Mutating an antibody Fv against a Vibrio PilZ domain-containing protein

The starting design pairs a VH and a VL domain: VH: QVQLVQSGAEVKKPGASVKVSCKASGYTFIEYPINWVRQAPGQGLEWMGDILVIAGISQYDKKFQGRVTMTRDTSISTAYMELSRLRSDDTAVYYCARNDSDSKGSRSFDVWGQGTTVTVSS VL: DIQMTQSPSFLSASVGDRVTITCRASQGISKYLAWYQQKPEKAPKRLIYAASSLASGVPSRFSGSGSGTEFTLTISSLQPEDFATYYCQQSLSLKYTFGQGTKLEIK

Its target is a PilZ domain-containing protein from Vibrio: MTMQNHDDQKRKYYRLKYPVKALPRVRINGDVYHVNEVSEGGLRVTLSSIHQFHQGLMIRGTLQLLNCVLAIEGRILRFDQDEVVLKLSKGPSFKHMAAEQRYLLQHFPTHIHMLRRAAANQVA

The predicted pose of the binder on its target:
Amino acid sequence: MTMQNHDDQKRKYYRLKYPVKALPRVRINGDVYHVNEVSEGGLRVTLSSIHQFHQGLMIRGTLQLLNCVLAIEGRILRFDQDEVVLKLSKGPSFKHMAAEQRYLLQHFPTHIHMLRRAAANQVA
Amino acid sequence: QVQLVQSGAEVKKPGASVKVSCKASGYTFIEYPINWVRQAPGQGLEWMGDILVIAGISQYDKKFQGRVTMTRDTSISTAYMELSRLRSDDTAVYYCARNDSDSKGSRSFDVWGQGTTVTVSS
Amino acid sequence: DIQMTQSPSFLSASVGDRVTITCRASQGISKYLAWYQQKPEKAPKRLIYAASSLASGVPSRFSGSGSGTEFTLTISSLQPEDFATYYCQQSLSLKYTFGQGTKLEIK
């Protein structure tokens, strides 16, 4: 049922897009990758498509946000060129996400203002 | 005019520690990670670790885990690398270098310090 | 860990020659590759980033190509100041790794 799969893949949570200068990091199997977007339910990670990572693979790792470090669990949802999208079953809380936004507003206010402007235009 | 200026040469005995400093100028220090790379005489470049300056979070190569500490002091725009329990094969030039975080996904090292020679001998 | 292998390790050439140095990654690294030049007793200097982008202030005789696992640095007409050691480096994942270097000497 396409509608049921679409609802399971719908965005439930705000996705915080990080500035290139302050990307979080995730350790998976001993290697550390840069994370471009973070939400309570997902990560977008810079990772080349390679033989050891495939759609549906279960992932466990450690996510290093700017303000905290936490364990994550999830699975590879899809590949978008140089990025992989993870759907998390264990990830950041709302409190973690709020703290990250406040920290980025303090240090990268133009970036946060641009994200907020873009979000407002989409909701109209 | 972006610069990384390192502390001067050091001579140490085996078993000692060395702490090398790397002072940044001409850019916003917290916006770029700092990497530490060493080069033994006649050898290639060896990455030791980095520090994500904005968060103070470091990552080390397994080879140095337990002997190296990378820190920073944002009030004086300075990064530090401390290597303990020195051995003669730690004799090398130690460089700091920043990631180019302005290029999309590049993360190459666009600015290097001048290097700090550390000699470990009895 | 991603291993980077350069070839050749040593290269003799004359002023005016076209020189090609290759770099192979042990797994796909997309475009996350840089080239550095190092002269004796000097810090490395970035030449190329993102596989093919020329760094600011680097002469146009330097060029980079490749993606995935195979990369090349080309010097179209060698100049006296180009005799140095060249390193490739992957920047896809932390534990950034360098090739072993290619020493380019005057013939």

Every structure and outcome here is predicted, and none is measured. Numbering is sequential along each chain. Binder residues are marked VH or VL, and unmarked residues belong to the target.

In CDR-H2, VH Ile54 rests against the target's Tyr103, His107 and Phe108, while VH Asp50 forms a salt bridge with Arg25. CDR-H1 and CDR-H3 meet at Lys21. VL Leu94 in CDR-L3 lies across Arg25, Val32 and His34, and CDR-L1 reaches Thr46 and Asp82. Each variant is made from the template, the best design so far.

1. Problem: VH Leu52 grazes Leu23, Arg25 and Leu66, and VH Ile54 contacts Tyr103, His107 and Phe108. What follows from VH Leu52 to Lys with VH Ile54 to Val? Solution: The variant ranks far worse and has no reliable pose. Lysine may be repelled by Arg25, and valine offers the aromatic patch less surface.

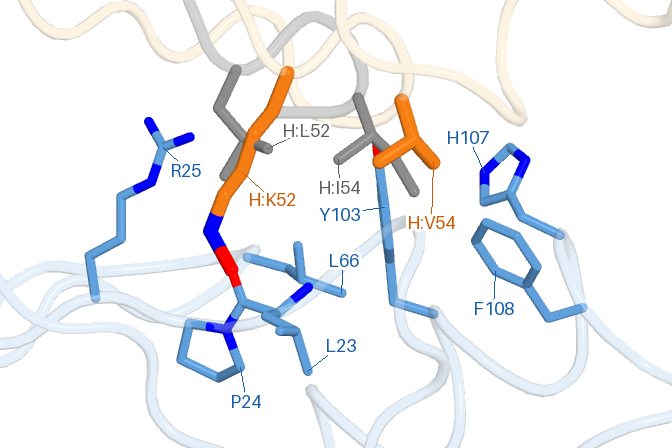
VH Leu52 to Lys and VH Ile54 to Val near Arg25 and Tyr103, with old side chains gray, new ones orange and target residues blue. The close-ups each come from a single predicted structure, whose polar contacts are dashed; a bond that most other predictions lack is treated as absent in the text.

2. Problem: In CDR-H3, VH Ser101 touches Lys21 and VH Arg107 hydrogen-bonds to His34. How do VH Ser101 to Asp and VH Arg107 to Ile fare? Solution: The modelled interface improves, and this becomes the template. The aspartate forms a salt bridge with Lys21, which gains contact with VH Tyr32 and VH Pro33. That pairing may outweigh the lost hydrogen bond, though neither mutation is tested alone.

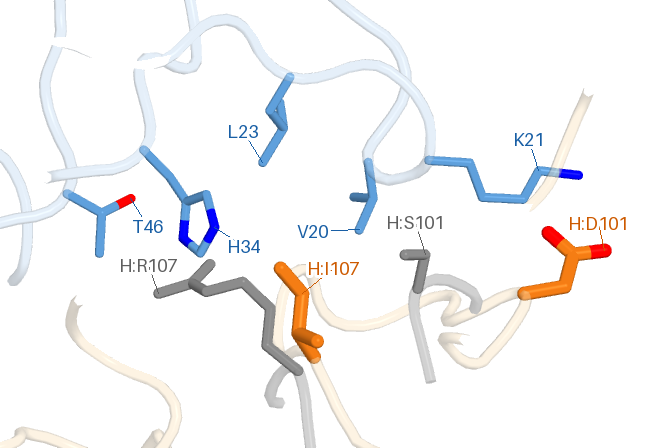
VH Ser101 to Asp and VH Arg107 to Ile, with Val20, Lys21 and His34.

3. Problem: VH Ala55 sits against Leu66, while VL Lys31 has no lasting contact. What about VH Ala55 to Trp with VL Lys31 to Tyr? Solution: The pair is predicted to be very harmful. No dependable pose emerges, perhaps because tryptophan is too bulky beside Leu66.

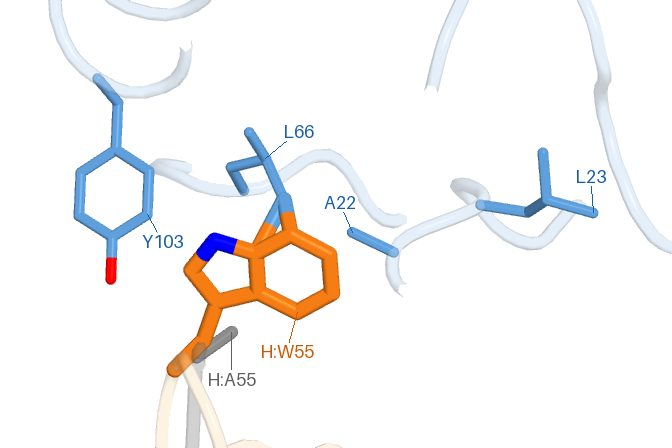
VH Ala55 to Trp beside Leu66 and Tyr103.

4. Problem: VH Pro33 leans on Lys21, and VL Ser30 just reaches Asp82. What do VH Pro33 to Ser and VL Ser30 to Lys do? Solution: The variant ranks far worse and cannot be placed with confidence. Losing proline may loosen CDR-H1 around Lys21.

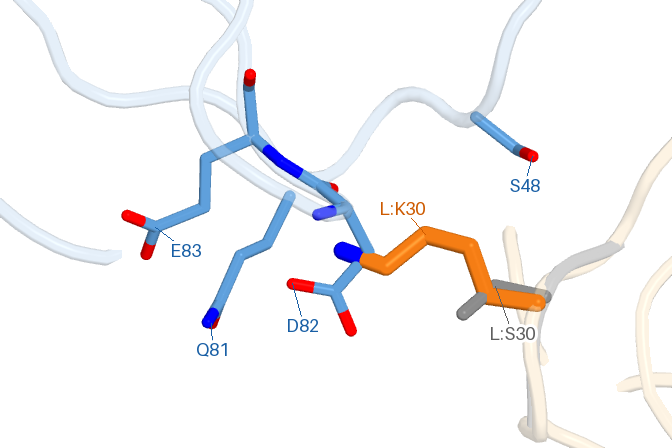
VL Ser30 to Lys near Asp82 and Glu83, with the variant laid onto the template's pose.

5. Problem: VH Ile107 brushes Val20 and His34, and VL Ser93 brushes Val32. What happens with VH Ile107 to Tyr and VL Ser93 to Trp? Solution: The modelled interface deteriorates sharply. Tyrosine packs against Val20, Leu23 and His34, and tryptophan against Gln52, so the contacts do not explain the decline.

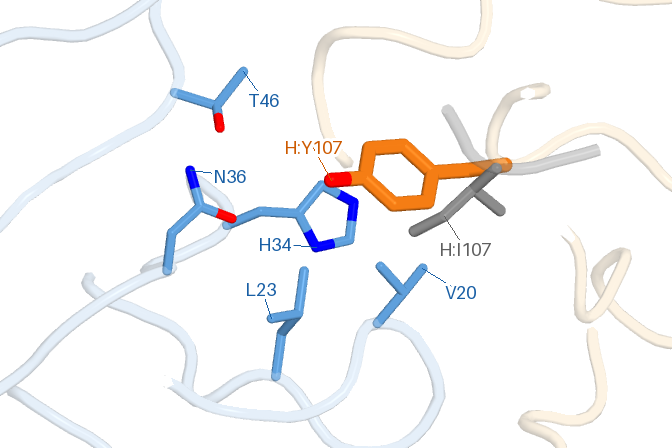
VH Ile107 to Tyr among Val20, Leu23 and His34.

6. Problem: VL Ile29 in CDR-L1 makes no steady target contact. What is the effect of VL Ile29 to Gln? Solution: It is predicted to be helpful and joins the template. Glutamine makes no steady contact either. VH Ile30 gains His107 and VL Leu92 loses Thr46, leaving the cause unclear.

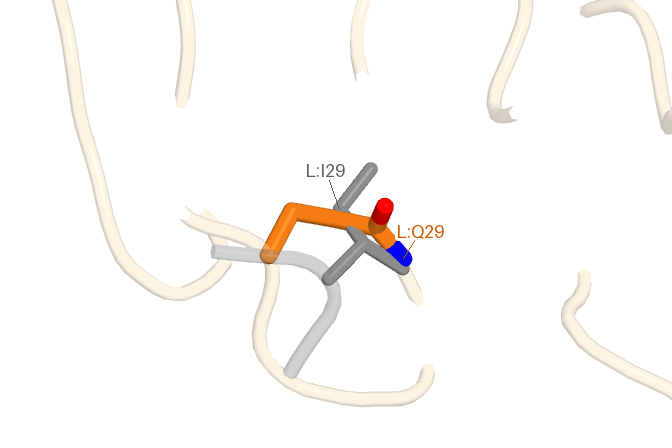
VL Ile29 to Gln, with the old binder laid onto the new pose and no target residue close enough to draw.

7. Problem: VL Gln27 hydrogen-bonds to the Ser48 backbone, and VL Leu94 covers Arg25, Val32 and His34. How do VL Gln27 to His and VL Leu94 to Glu compare? Solution: They rank worse. Histidine loses the hydrogen bond, and glutamate keeps only Val32, probably suiting this strand surface less than a nonpolar side chain does.

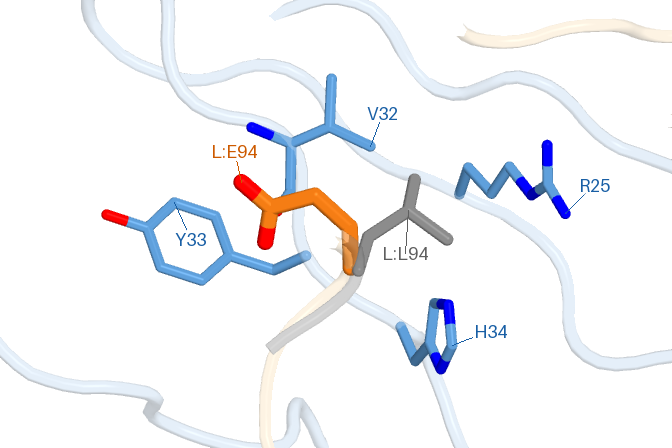
VL Leu94 to Glu, with Arg25, Val32 and His34.

8. Problem: VH Ile30 contacts His107, and VL Tyr32 skims Asp82. What comes of VH Ile30 to Asp with VL Tyr32 to Arg? Solution: The modelled interface deteriorates greatly. Arginine gains Thr46 and a salt bridge with Asp82, but aspartate leaves His107, and VH Gln59 loses its hydrogen bond to Gln64. The new charge pair apparently cannot compensate.

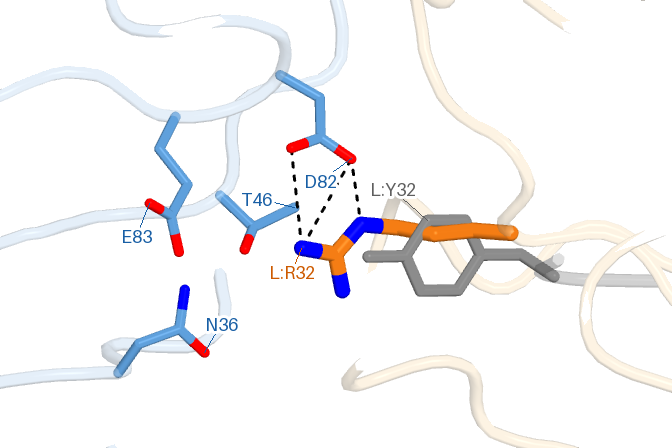
VL Tyr32 to Arg near Thr46 and Asp82.

9. Problem: VH Ala55 touches Leu66, and VH Gly105 grazes Val20. What about VH Ala55 to Phe with VH Gly105 to Trp? Solution: Together they are predicted to be very harmful. Phenylalanine reaches Leu66, Tyr103 and His107, but VH Ile54 loses its backbone hydrogen bond to Tyr103, and tryptophan lies by Asp82. The added bulk seems to displace the loops.

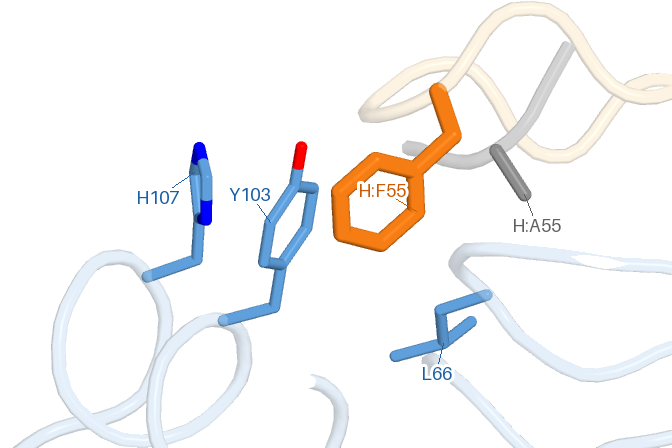
VH Ala55 to Phe, with Leu66, Tyr103 and His107.

10. Problem: VH Gly105 in CDR-H3 lightly touches Val20. What does VH Gly105 to Val do alone? Solution: It is predicted to be harmless, ranking about the same, and is not kept. Valine also only grazes Val20, so it probably adds little.

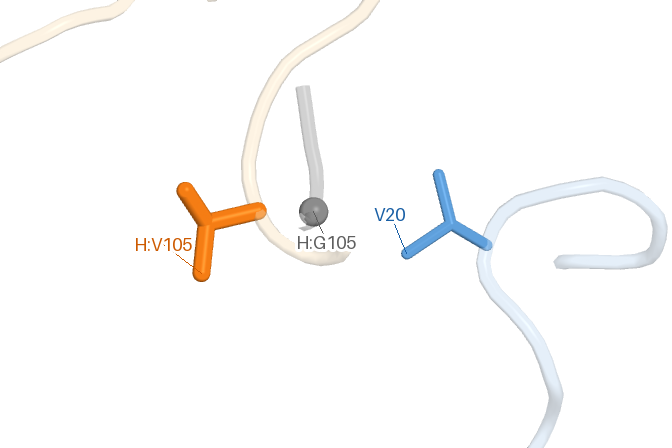
VH Gly105 to Val beside Val20.

11. Problem: VH Leu52 loosely borders Lys21, Ala22, Leu23, Arg25 and Leu66, while VH Ile57 rests on Gln64. How do VH Leu52 to Tyr and VH Ile57 to Arg fare? Solution: The variant ranks better and becomes the template. Tyrosine packs against Ala22, Leu23 and Arg25 and hydrogen-bonds to the Leu23 backbone. Arginine lies along Gln64 and Val69 and hydrogen-bonds to the Leu65 backbone. Each combines packing with a polar tip that reaches the main chain, a likely reason for the gain.

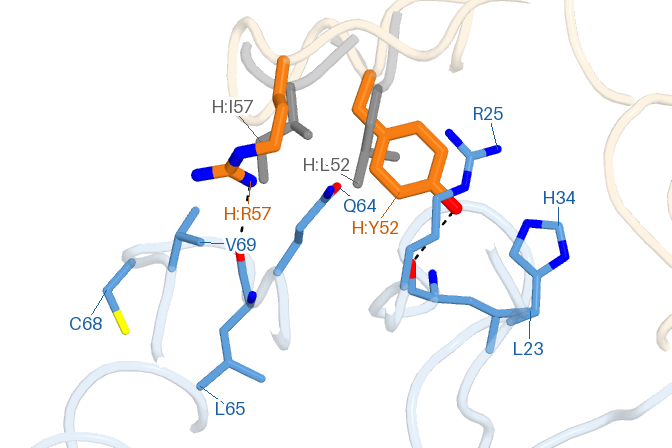
VH Leu52 to Tyr and VH Ile57 to Arg, with Leu23, Arg25, Gln64 and Leu65.

12. Problem: VH Ile54 contacts Tyr103, His107 and Phe108, whereas VH Asp100 has no steady target partner. What follows from VH Ile54 to Thr and VH Asp100 to Gln? Solution: The modelled interface deteriorates. Glutamine finds no partner and threonine loses His107, suggesting that this patch prefers a larger, nonpolar side chain.

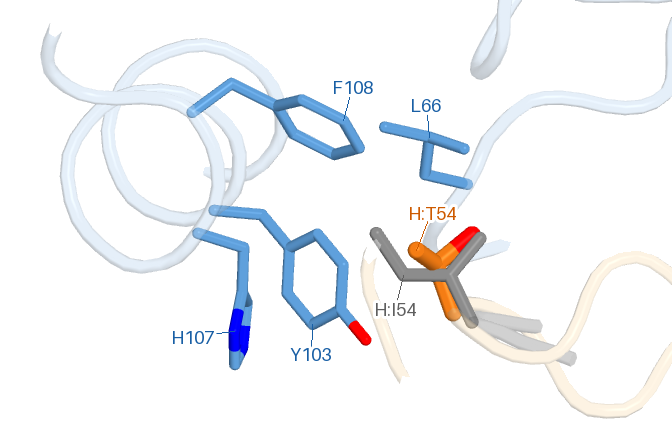
VH Ile54 to Thr, with Tyr103, His107 and Phe108.

13. Problem: VH Tyr52 and VH Arg57 bond to the backbone at Leu23 and Leu65, respectively. What happens with VH Tyr52 to Gln and VH Arg57 to Ile? Solution: This variant ranks far worse. Glutamine keeps the Leu23 bond without the ring's packing, and isoleucine retains only Gln64. That one hydrogen bond appears insufficient.

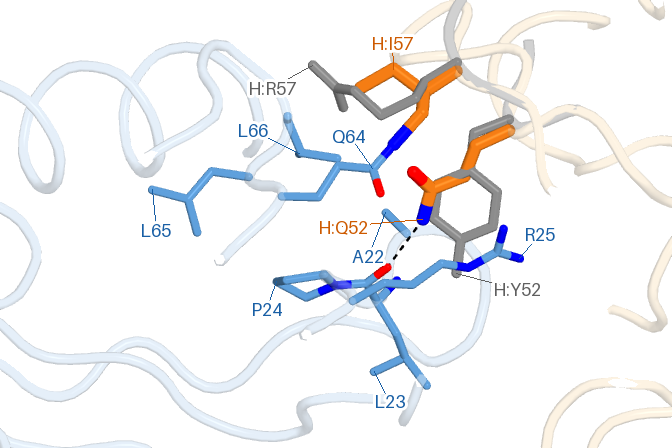
VH Tyr52 to Gln and VH Arg57 to Ile near Leu23 and Gln64.

14. Problem: Given those same contacts, what about VH Tyr52 to Phe with VH Arg57 to His? Solution: The combination is predicted to be very harmful. Phenylalanine packs against Leu23, Arg25 and Leu66, and histidine hydrogen-bonds to Gln64. Both bonds to the target backbone disappear, which probably explains the decline.

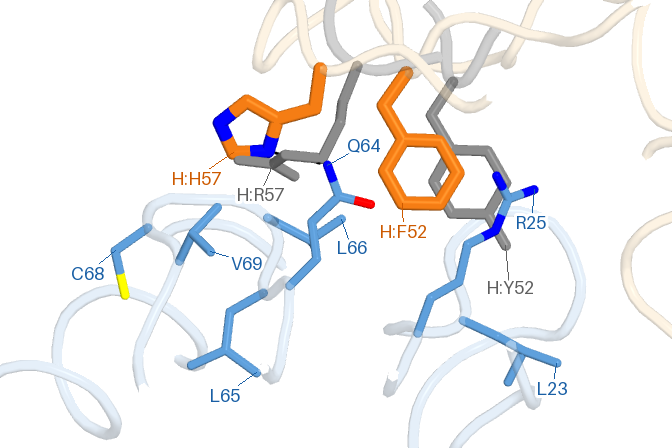
VH Tyr52 to Phe and VH Arg57 to His, with Leu23, Arg25 and Gln64.

15. Problem: VH Tyr52 lies against Ala22, Leu23 and Arg25, and VH Ile107 against Val20. What do VH Tyr52 to Arg and VH Ile107 to Arg do? Solution: The modelled interface deteriorates severely. VH Arg107 trades Val20 for His34. VH Arg52 keeps the Leu23 bond but brings positive charge close to Arg25, where repulsion is likely.

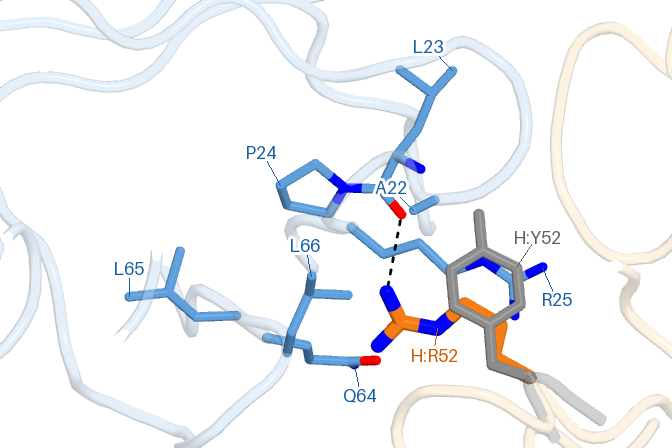
VH Tyr52 to Arg beside Leu23 and Arg25.

16. Problem: VH Tyr32 hydrogen-bonds to Lys21, and VH Asp50 pairs with Arg25. What comes of VH Tyr32 to Lys with VH Asp50 to Trp? Solution: The variant ranks far worse, with no trustworthy pose. Removing an acid and adding a base plausibly suits these two positive target residues poorly.

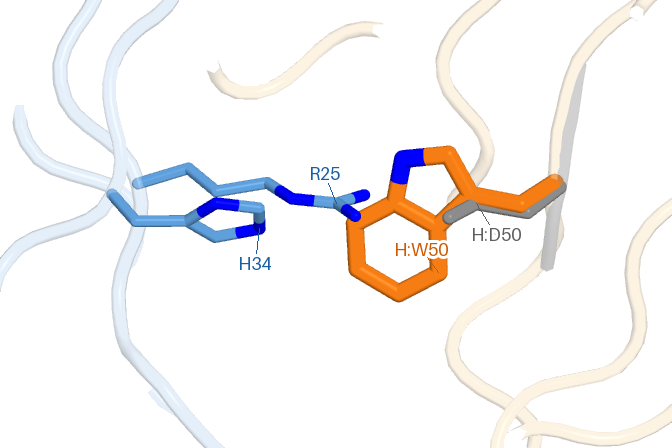
VH Asp50 to Trp near Arg25 and His34, with the variant laid onto the template's pose.

17. Problem: VH Arg57 engages Gln64, Leu65 and Val69, and VH Gln59 touches Val32. How do VH Arg57 to Leu and VH Gln59 to Trp fare? Solution: They are predicted to be harmful. Tryptophan still touches Val32. Leucine contacts Gln64 and Leu66, but its side chain cannot hydrogen-bond to Leu65, a likely cost.

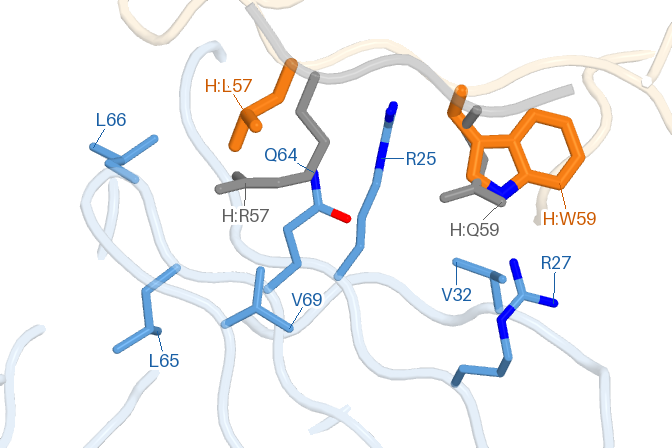
VH Arg57 to Leu and VH Gln59 to Trp, with Val32, Gln64 and Leu66.

The best design overall is variant 11: VH: QVQLVQSGAEVKKPGASVKVSCKASGYTFIEYPINWVRQAPGQGLEWMGDIYVIAGRSQYDKKFQGRVTMTRDTSISTAYMELSRLRSDDTAVYYCARNDDDSKGSISFDVWGQGTTVTVSS VL: DIQMTQSPSFLSASVGDRVTITCRASQGQSKYLAWYQQKPEKAPKRLIYAASSLASGVPSRFSGSGSGTEFTLTISSLQPEDFATYYCQQSLSLKYTFGQGTKLEIK

It carries VH Leu52 to Tyr, VH Ile57 to Arg, VH Ser101 to Asp, VH Arg107 to Ile and VL Ile29 to Gln. It ranks far better than the start, and its interface is confidently predicted.

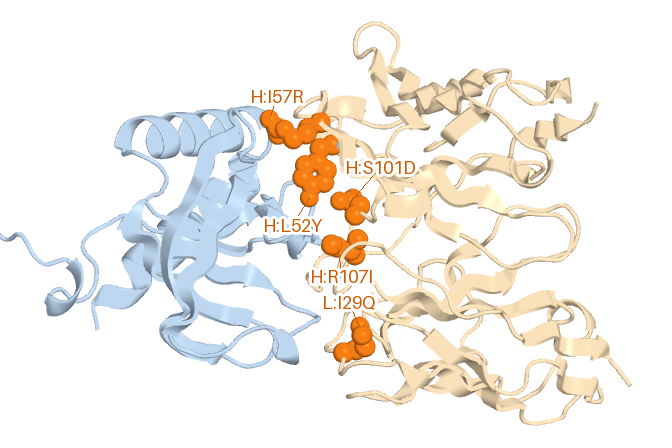
The whole final complex, with the target pale blue, the binder pale orange and side chains that differ from the start as orange spheres.

Against this target, the predictions favor acids facing Arg25 and Lys21, supplied by VH Asp50 and VH Asp101, with VH Tyr32 and VH Pro33 also flanking the lysine. They favor side chains that both pack and hydrogen-bond to the target backbone, as VH Tyr52, VH Arg57 and VL Gln27 do. Nonpolar residues suit the other main contacts: VH Ile54 on the aromatic patch, VH Ile107 on Val20, and VL Leu94 across Val32 and His34. VL Gln29 is favored for no evident reason.

The predictions argue against positive charge at VH position 52, large rings at VH position 55, smaller residues at VH position 54, and bulk that merely adds contacts. Most mutations come in pairs, so these preferences for single positions remain inferences.